Editing a minibinder against a flavobacterial YHS domain protein

The target was a YHS domain-containing protein from Flavobacteriia, possibly one domain of a longer chain, and the binder was a 67-residue minibinder. Every structure and outcome here was computed by a predictive model, and none was measured in a laboratory.

Target sequence: MRKFIIIILAFVSFGINAQQTDYNLKKGYAAEGYDVTEYFNNKAVEGHKDFTHAYDGVKFKFANQANLDKFKANPTQFLPQYGGYCAYAVADKGKKVGVDPETFEIRDGKLYLFYNSWGNNTLENWTEEGPEKLKAQADAAWAKVQYEKS

Starting binder: QQYQRLSRRERERYLRELRRRLRAFRRSRRRRRRRGRGSDDEESDLDAIEYNLELQIDRELRALQAQ

The starting design lay against the target mainly through its second helix. Binder Y51 rested against target A89, K93, V97 and Y115, and binder L55 against target Y115, N120 and T122. Binder I49 and N52 leaned on W118 in a target loop, while binder N52 and R59 hydrogen-bonded to target N120. The binder's E50 and E54 formed salt bridges with target K95, and its D58 with target K93. Like charges also met: binder D58 near target D92, and R26, on the binder's first helix, near target K95.

Each round edited the best design so far, called the baseline. Edited positions always belong to the binder.

Round 1. The edits were R37E, L46Y and A48D. Loop residue R37 and second-helix L46 had no steady target contact, and A48 only grazed target V97 and Y115. Predicted affinity was lower, so the baseline stayed. D48 lay against Y115 and hydrogen-bonded to it through its own backbone, while E37 and Y46 found no partner. Binder Y51 and E54 stopped packing against target K93, which may have outweighed the new bond.

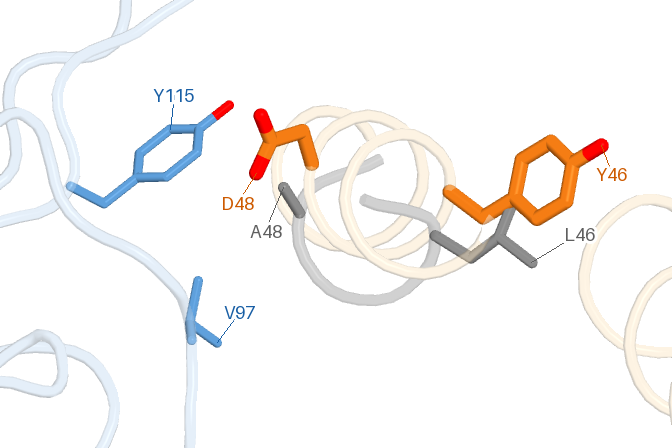
A48D and L46Y near target V97 and Y115, with old side chains gray, new ones orange and target residues blue. Here and below, any dashes link polar atoms that lie close in one sampled model; the discussion ignores those that don't recur across predictions.

Round 2. A48N replaced the same lightly touching alanine, and Y51F removed the hydroxyl from the ring lying against target A89, K93, V97 and Y115. The variant came out ahead in the prediction and became the baseline. N48 hydrogen-bonded to the backbone of target G98 and packed against Y115. F51 kept the tyrosine's partners and added target T122, while binder L55 reached target Y88. Plausibly the amide satisfied an exposed loop backbone and the plain ring suited a largely nonpolar patch, but neither edit can be credited alone.

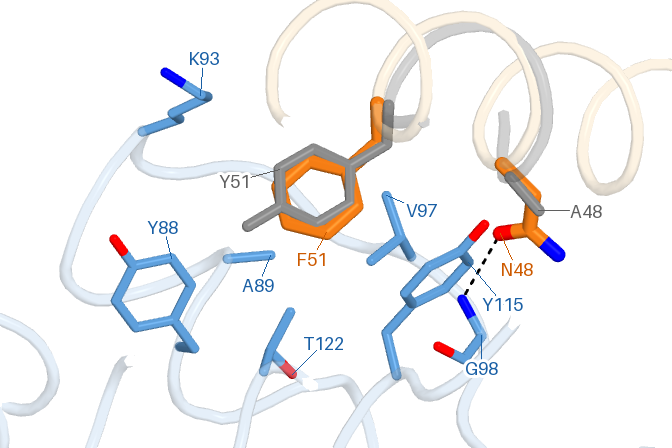
Y51F and A48N with target Y88, A89, K93, V97, G98, Y115 and T122.

Round 3. This round combined S44Q, N52K and Q56V. S44 had brushed target K26 and Q56 had brushed target N120, whereas N52 lay against target W118 and hydrogen-bonded to N120. The predicted effect was strongly negative, and the edits were dropped. The model could not place the binder with confidence, leaving no new contacts to read. A long, charged lysine may have fitted poorly where a short amide had been.

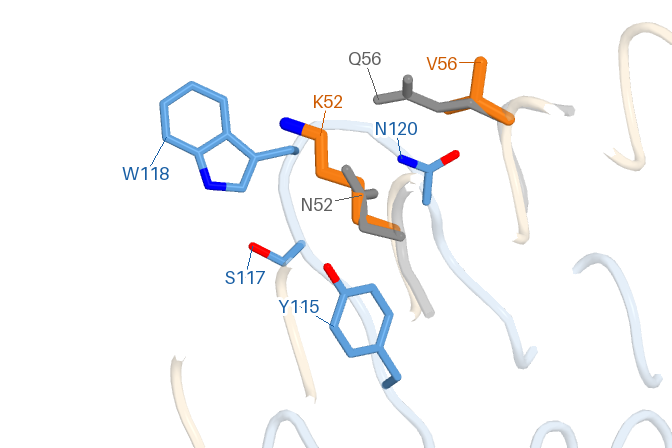
N52K and Q56V beside target Y115, S117, W118 and N120.

Round 4. F51Y restored the hydroxyl to the ring on the target's A89, V97 and Y115 patch, and N52Q lengthened the amide that met target W118 and N120. Predicted affinity was much lower, and the baseline held. Q52 kept those partners and added a hydrogen bond to Y115, and binder E54 gained packing against target K95. However, Y51 lost target T122 and binder L55 lost target Y88. Slightly larger side chains may have kept the helix from seating closely, at a cost the extra bond did not repay.

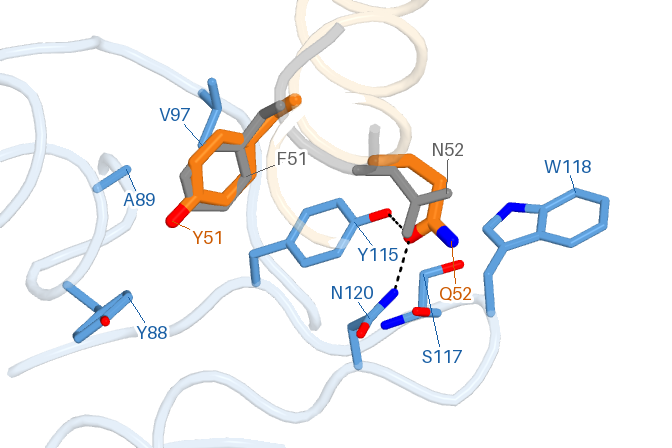
F51Y and N52Q with target Y88, A89, V97, Y115, W118 and N120.

Round 5. E50P replaced a salt-bridge partner of target K95, and F51D replaced the ring lying between target A89, V97 and Y115. The pair was computed to be highly unfavorable and was discarded. No reliable binding arrangement emerged. Either edit could have been responsible: proline lacks the backbone NH that a helix needs, and aspartate brings a charge to a surface suited to nonpolar packing.

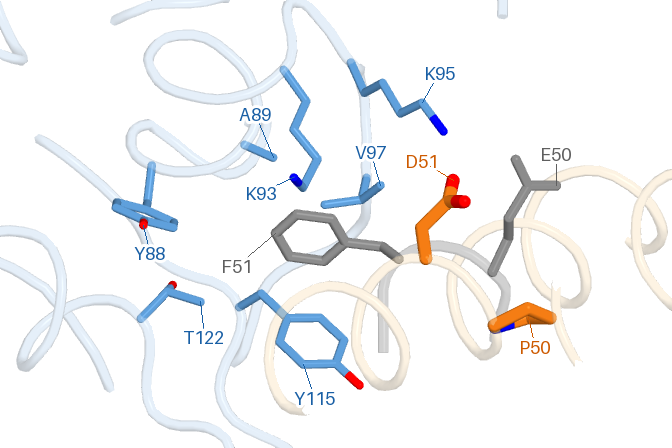
F51D and E50P, overlaid on the baseline pose, with target A89, K93, K95, V97 and Y115.

Round 6. S44A, D58H and R59I came together. S44 had little contact beyond a touch on target K26, D58 paired with target K93 close to D92, and R59 hydrogen-bonded to target N120. This design fell far behind in the prediction and was not kept. Its position on the target was uncertain. Giving up both the salt bridge and the hydrogen bond probably cost more than was saved by removing an acid from beside D92.

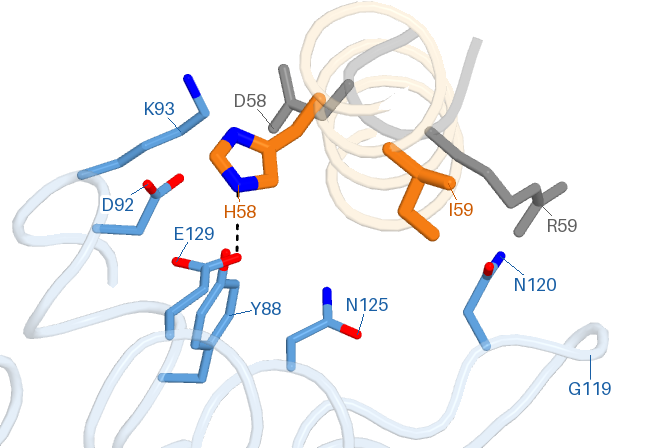
D58H and R59I near target Y88, D92, K93, N120 and E129.

Round 7. The edits were R26K, E54V and R59P. R26 sat near the like charge of target K95, E54 packed against target K93 and paired with K95, and R59 bonded to target N120. The predicted effect was large and negative, leaving the baseline in place. Again the model found no trustworthy pose. Lysine kept the positive charge at 26, valine could not form a salt bridge, and proline may have bent the helix.

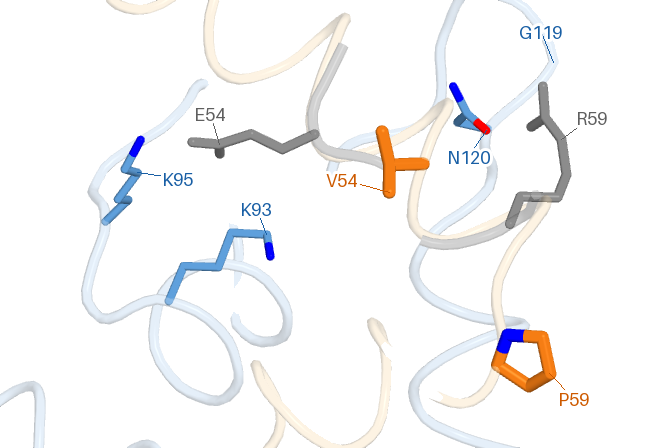
E54V and R59P, overlaid on the baseline pose, near target K93, K95, G119 and N120.

Round 8. N52L changed the residue against target W118 and N120, while E54Q and D58E changed acids paired with target K95 and K93, respectively. Predicted affinity was far lower, and nothing was carried forward. The binder shifted, with L52 lying against target V97 and Y115 and bonding to N120 through its own backbone. E58 still paired with K93, but Q54 had no steady partner. Binder Y3 reached target E128, and binder R21 and F25 reached W118, while the N48 bond to target G98 and the E50 bridge to K95 vanished. The new contacts apparently made poor substitutes for the old ones.

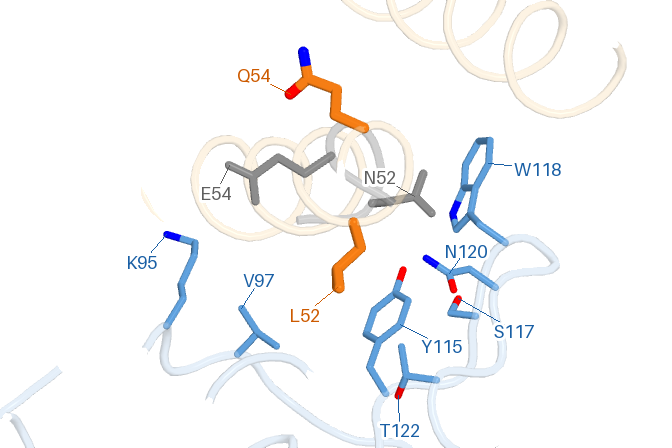
N52L and E54Q with target K95, V97, Y115, W118 and N120.

Round 9. F51L exchanged the ring against target A89, V97 and Y115 for a branched chain, and E54D shortened the acid reaching target K93 and K95. Together they were computed to be very unfavorable and were set aside. The binder could not be confidently positioned. Because both edits preserved the general chemistry, shape and reach likely mattered at one or both positions.

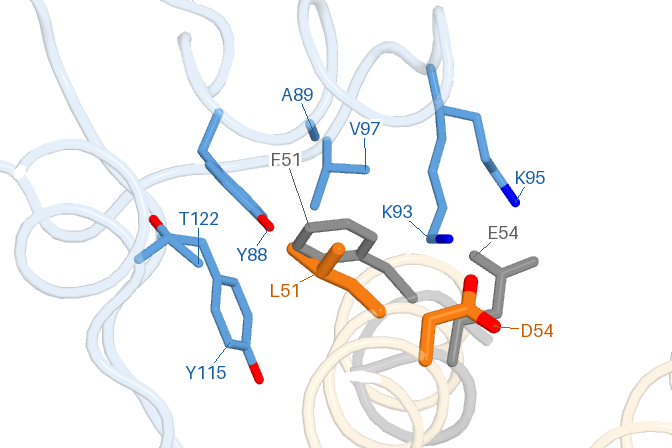
F51L and E54D with target A89, K93, K95, V97, Y115 and T122.

Round 10. This round made S44Q, I49R and Q56D. S44 and Q56 only skimmed target K26 and N120, respectively, and I49 had no steady contact in this baseline. Predicted affinity was higher, and all three edits entered the baseline. Q44 hydrogen-bonded to target N24 and lay against G98, D56 hydrogen-bonded to target N120, and binder N52 gained packing against target Y115. R49 had no steady partner. The likely benefit was polar bonding around an undisturbed center. S44Q had also appeared in round 3, so it was no guarantee by itself.

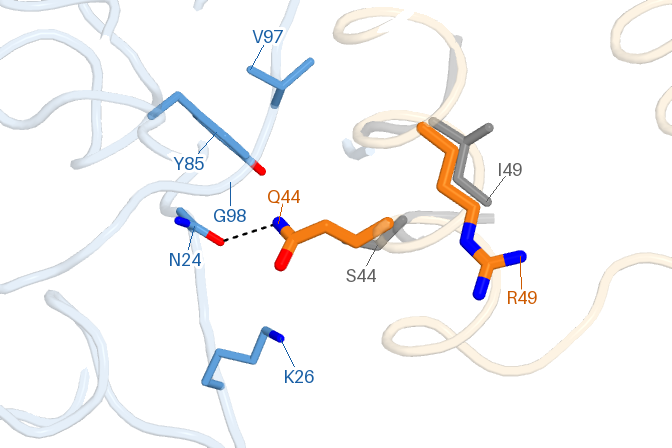
S44Q and I49R with target N24, K26, Y85, V97 and G98.

Round 11. The edits were R37Y, F51Y and L55N. In the new baseline, R37 hydrogen-bonded to the backbone of target S150, F51 covered its usual patch, and L55 lay against target Y88, Y115, N120 and T122. The variant came out well behind in the prediction and was rejected. Y37 had no steady contact, Y51 lost target K93, and N55 retained only N120. A polar amide was probably a poor replacement for leucine against the target's tyrosine rings.

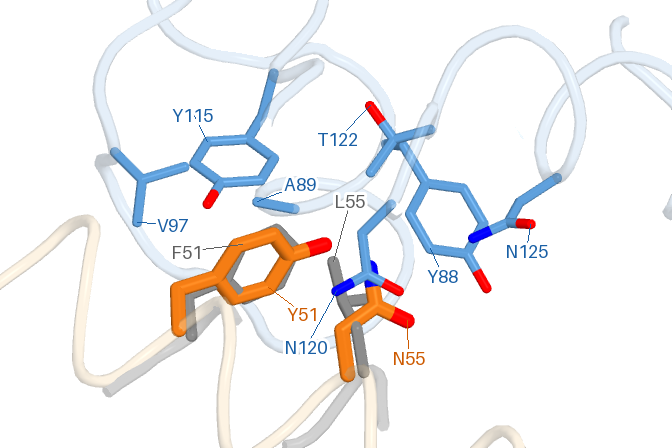
F51Y and L55N with target Y88, A89, V97, Y115, N120 and T122.

Round 12. N52S shortened a residue that now packed against target Y115 and W118 and hydrogen-bonded to Y115 and N120. D58E lengthened the acid beside target D92 and K93. The predicted effect was negative, so the baseline was unchanged. E58 kept the aspartate's partners. S52 still bonded to N120 and touched Y115, but lost W118 and the bond to Y115. Binder L55 also lost target Y88, Y115 and T122, suggesting that the edits disturbed their neighbor's packing.

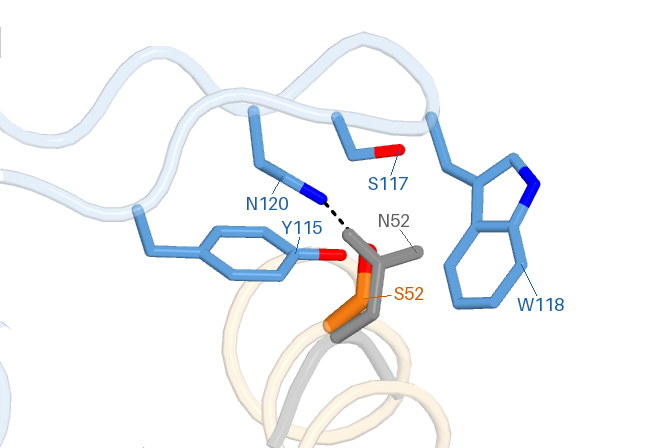
N52S beside target Y115, S117, W118 and N120.

Round 13. N48L and N52E replaced the amides that bonded to the target's G98 backbone and to its Y115 and N120, respectively. Predicted affinity fell sharply, and neither edit was kept. L48 lay against target V97 and Y115 without the G98 bond, and E52 held Y115 but lost W118 and N120. Binder Q44 traded target N24 for the backbone of K96, and binder L55 lost target Y88. Unlike asparagine, neither new side chain could ordinarily donate a hydrogen bond, which may explain part of the loss.

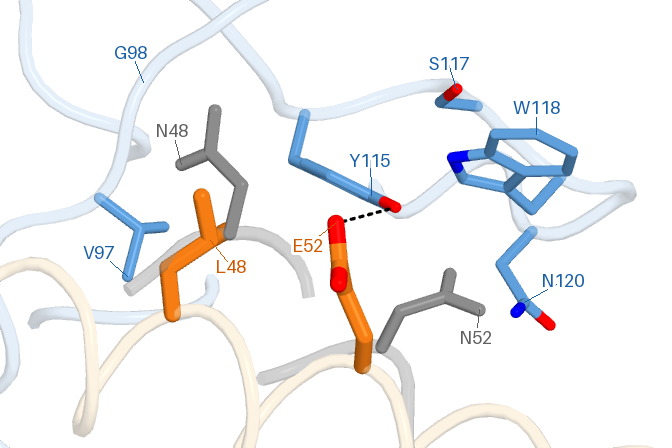
N52E and N48L with target V97, G98, Y115, W118 and N120.

Round 14. R49I changed a residue without steady contact, while F51Y and N52Q revisited the ring against target A89 and V97 and the amide against target Y115, W118 and N120. The set was computed to be strongly unfavorable, and the baseline remained. I49 merely grazed W118. Q52 gained a bond to the W118 backbone, but Y51 lost target K93 and T122, and binder L55 lost target Y88. As in round 4, extra hydrogen bonding seemed not to compensate for poorer packing.

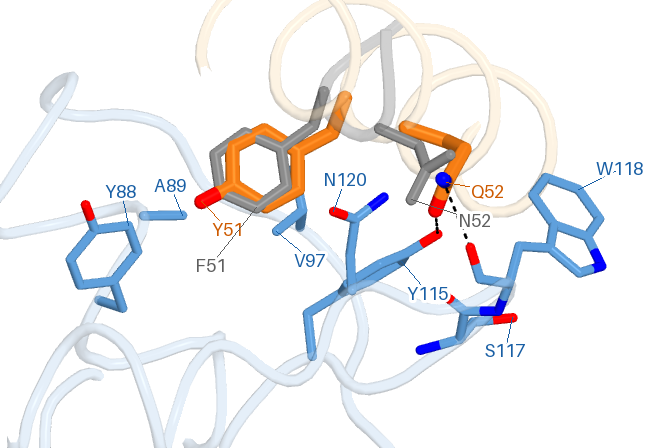
F51Y and N52Q among target Y88, A89, V97, Y115, W118 and N120.

Round 15. Q44N shortened the side chain reaching target N24 and G98, and D58Q neutralized the acid near target D92 and K93. The design finished behind the baseline in the prediction and was dropped. N44 had no steady contact, probably for lack of reach. Q58 hydrogen-bonded to target Y88 and E129 but gave up the K93 salt bridge. Escaping the like charge of D92 was apparently not enough to offset these losses.

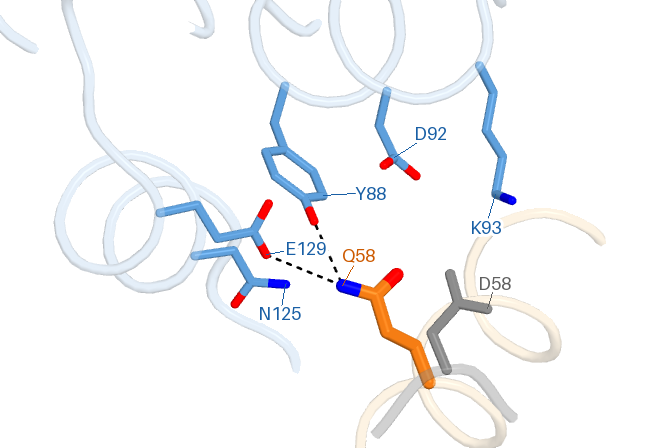
D58Q with target Y88, D92, K93, N125 and E129.

Round 16. R34A changed a first-helix residue with no steady contact, and N52S again shortened the amide against target Y115, W118 and N120. Predicted affinity was lower, and the baseline stood. A34 found no partner, S52 behaved as in round 12, and binder L55 lost target Y115 and T122. Seeing this pattern with different companion edits pointed to the serine as the likely cause.

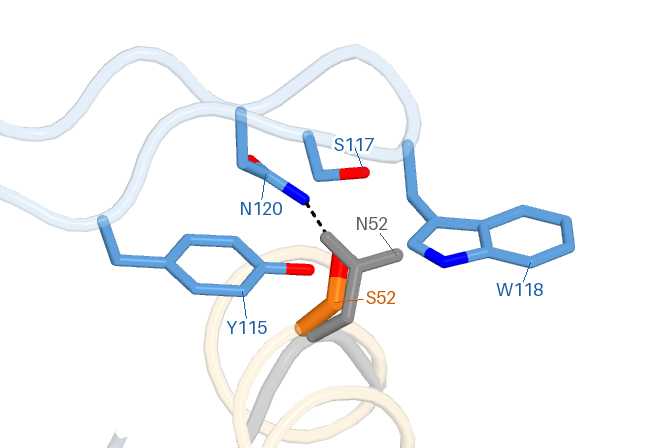
N52S near target Y115, S117, W118 and N120.

Round 17. R37L replaced the arginine bonded to the target's S150 backbone, and N48H replaced the amide that met target G98 and Y115. The predicted effect was negative, and the edits were not adopted. H48 preserved the asparagine's contacts and added packing against G98, while L37 had no steady contact. The lost S150 bond may have mattered, though the contacts could not rule out a cost from the bulkier histidine.

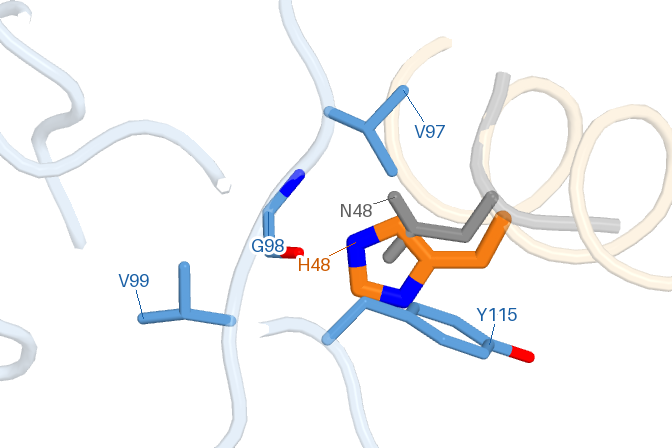
N48H with target V97, G98, V99 and Y115.

The best design overall came from round 10 and carried S44Q, A48N, I49R, Y51F and Q56D. Its interface was modelled with confidence, and its predicted affinity was much higher than that of the start.

Final binder: QQYQRLSRRERERYLRELRRRLRAFRRSRRRRRRRGRGSDDEEQDLDNREFNLELDIDRELRALQAQ

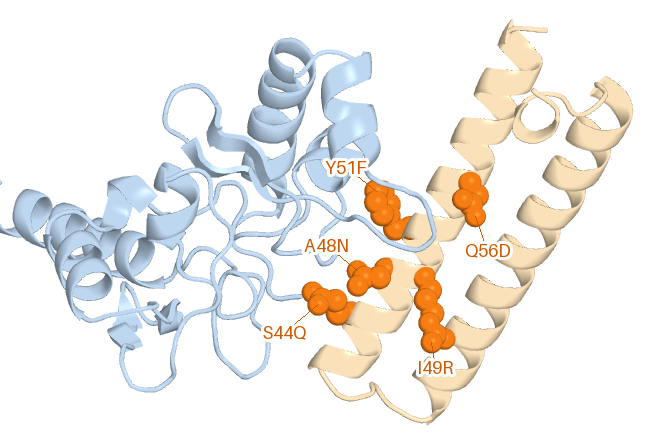
The final complex, with the target pale blue, the binder pale orange and side chains that differ from the start as orange spheres.

Since edits always came in groups, preferences at single positions remained inferences. The predictions favored a second helix centered on nonpolar side chains: phenylalanine at 51 against target A89, V97, Y115 and T122, and leucine at 55 against target Y88, Y115 and T122. Beside these they favored short amides, with N48 bonding to the target's G98 backbone and N52 fitting among target Y115, W118 and N120. Around the rim they favored the reach of Q44 toward target N24, binder D56 and R59 at target N120, and perhaps binder R37 at target S150. The acids E50, E54 and D58 complemented the target's K95 and K93.

The predictions argued against designs that put proline in this helix, made 51 or 55 more polar, shrank the ring at 51, replaced N52, or shortened or neutralized the acid at 54. They also gave little reward for new hydrogen bonds gained at the expense of packing by binder residues 51 and 55.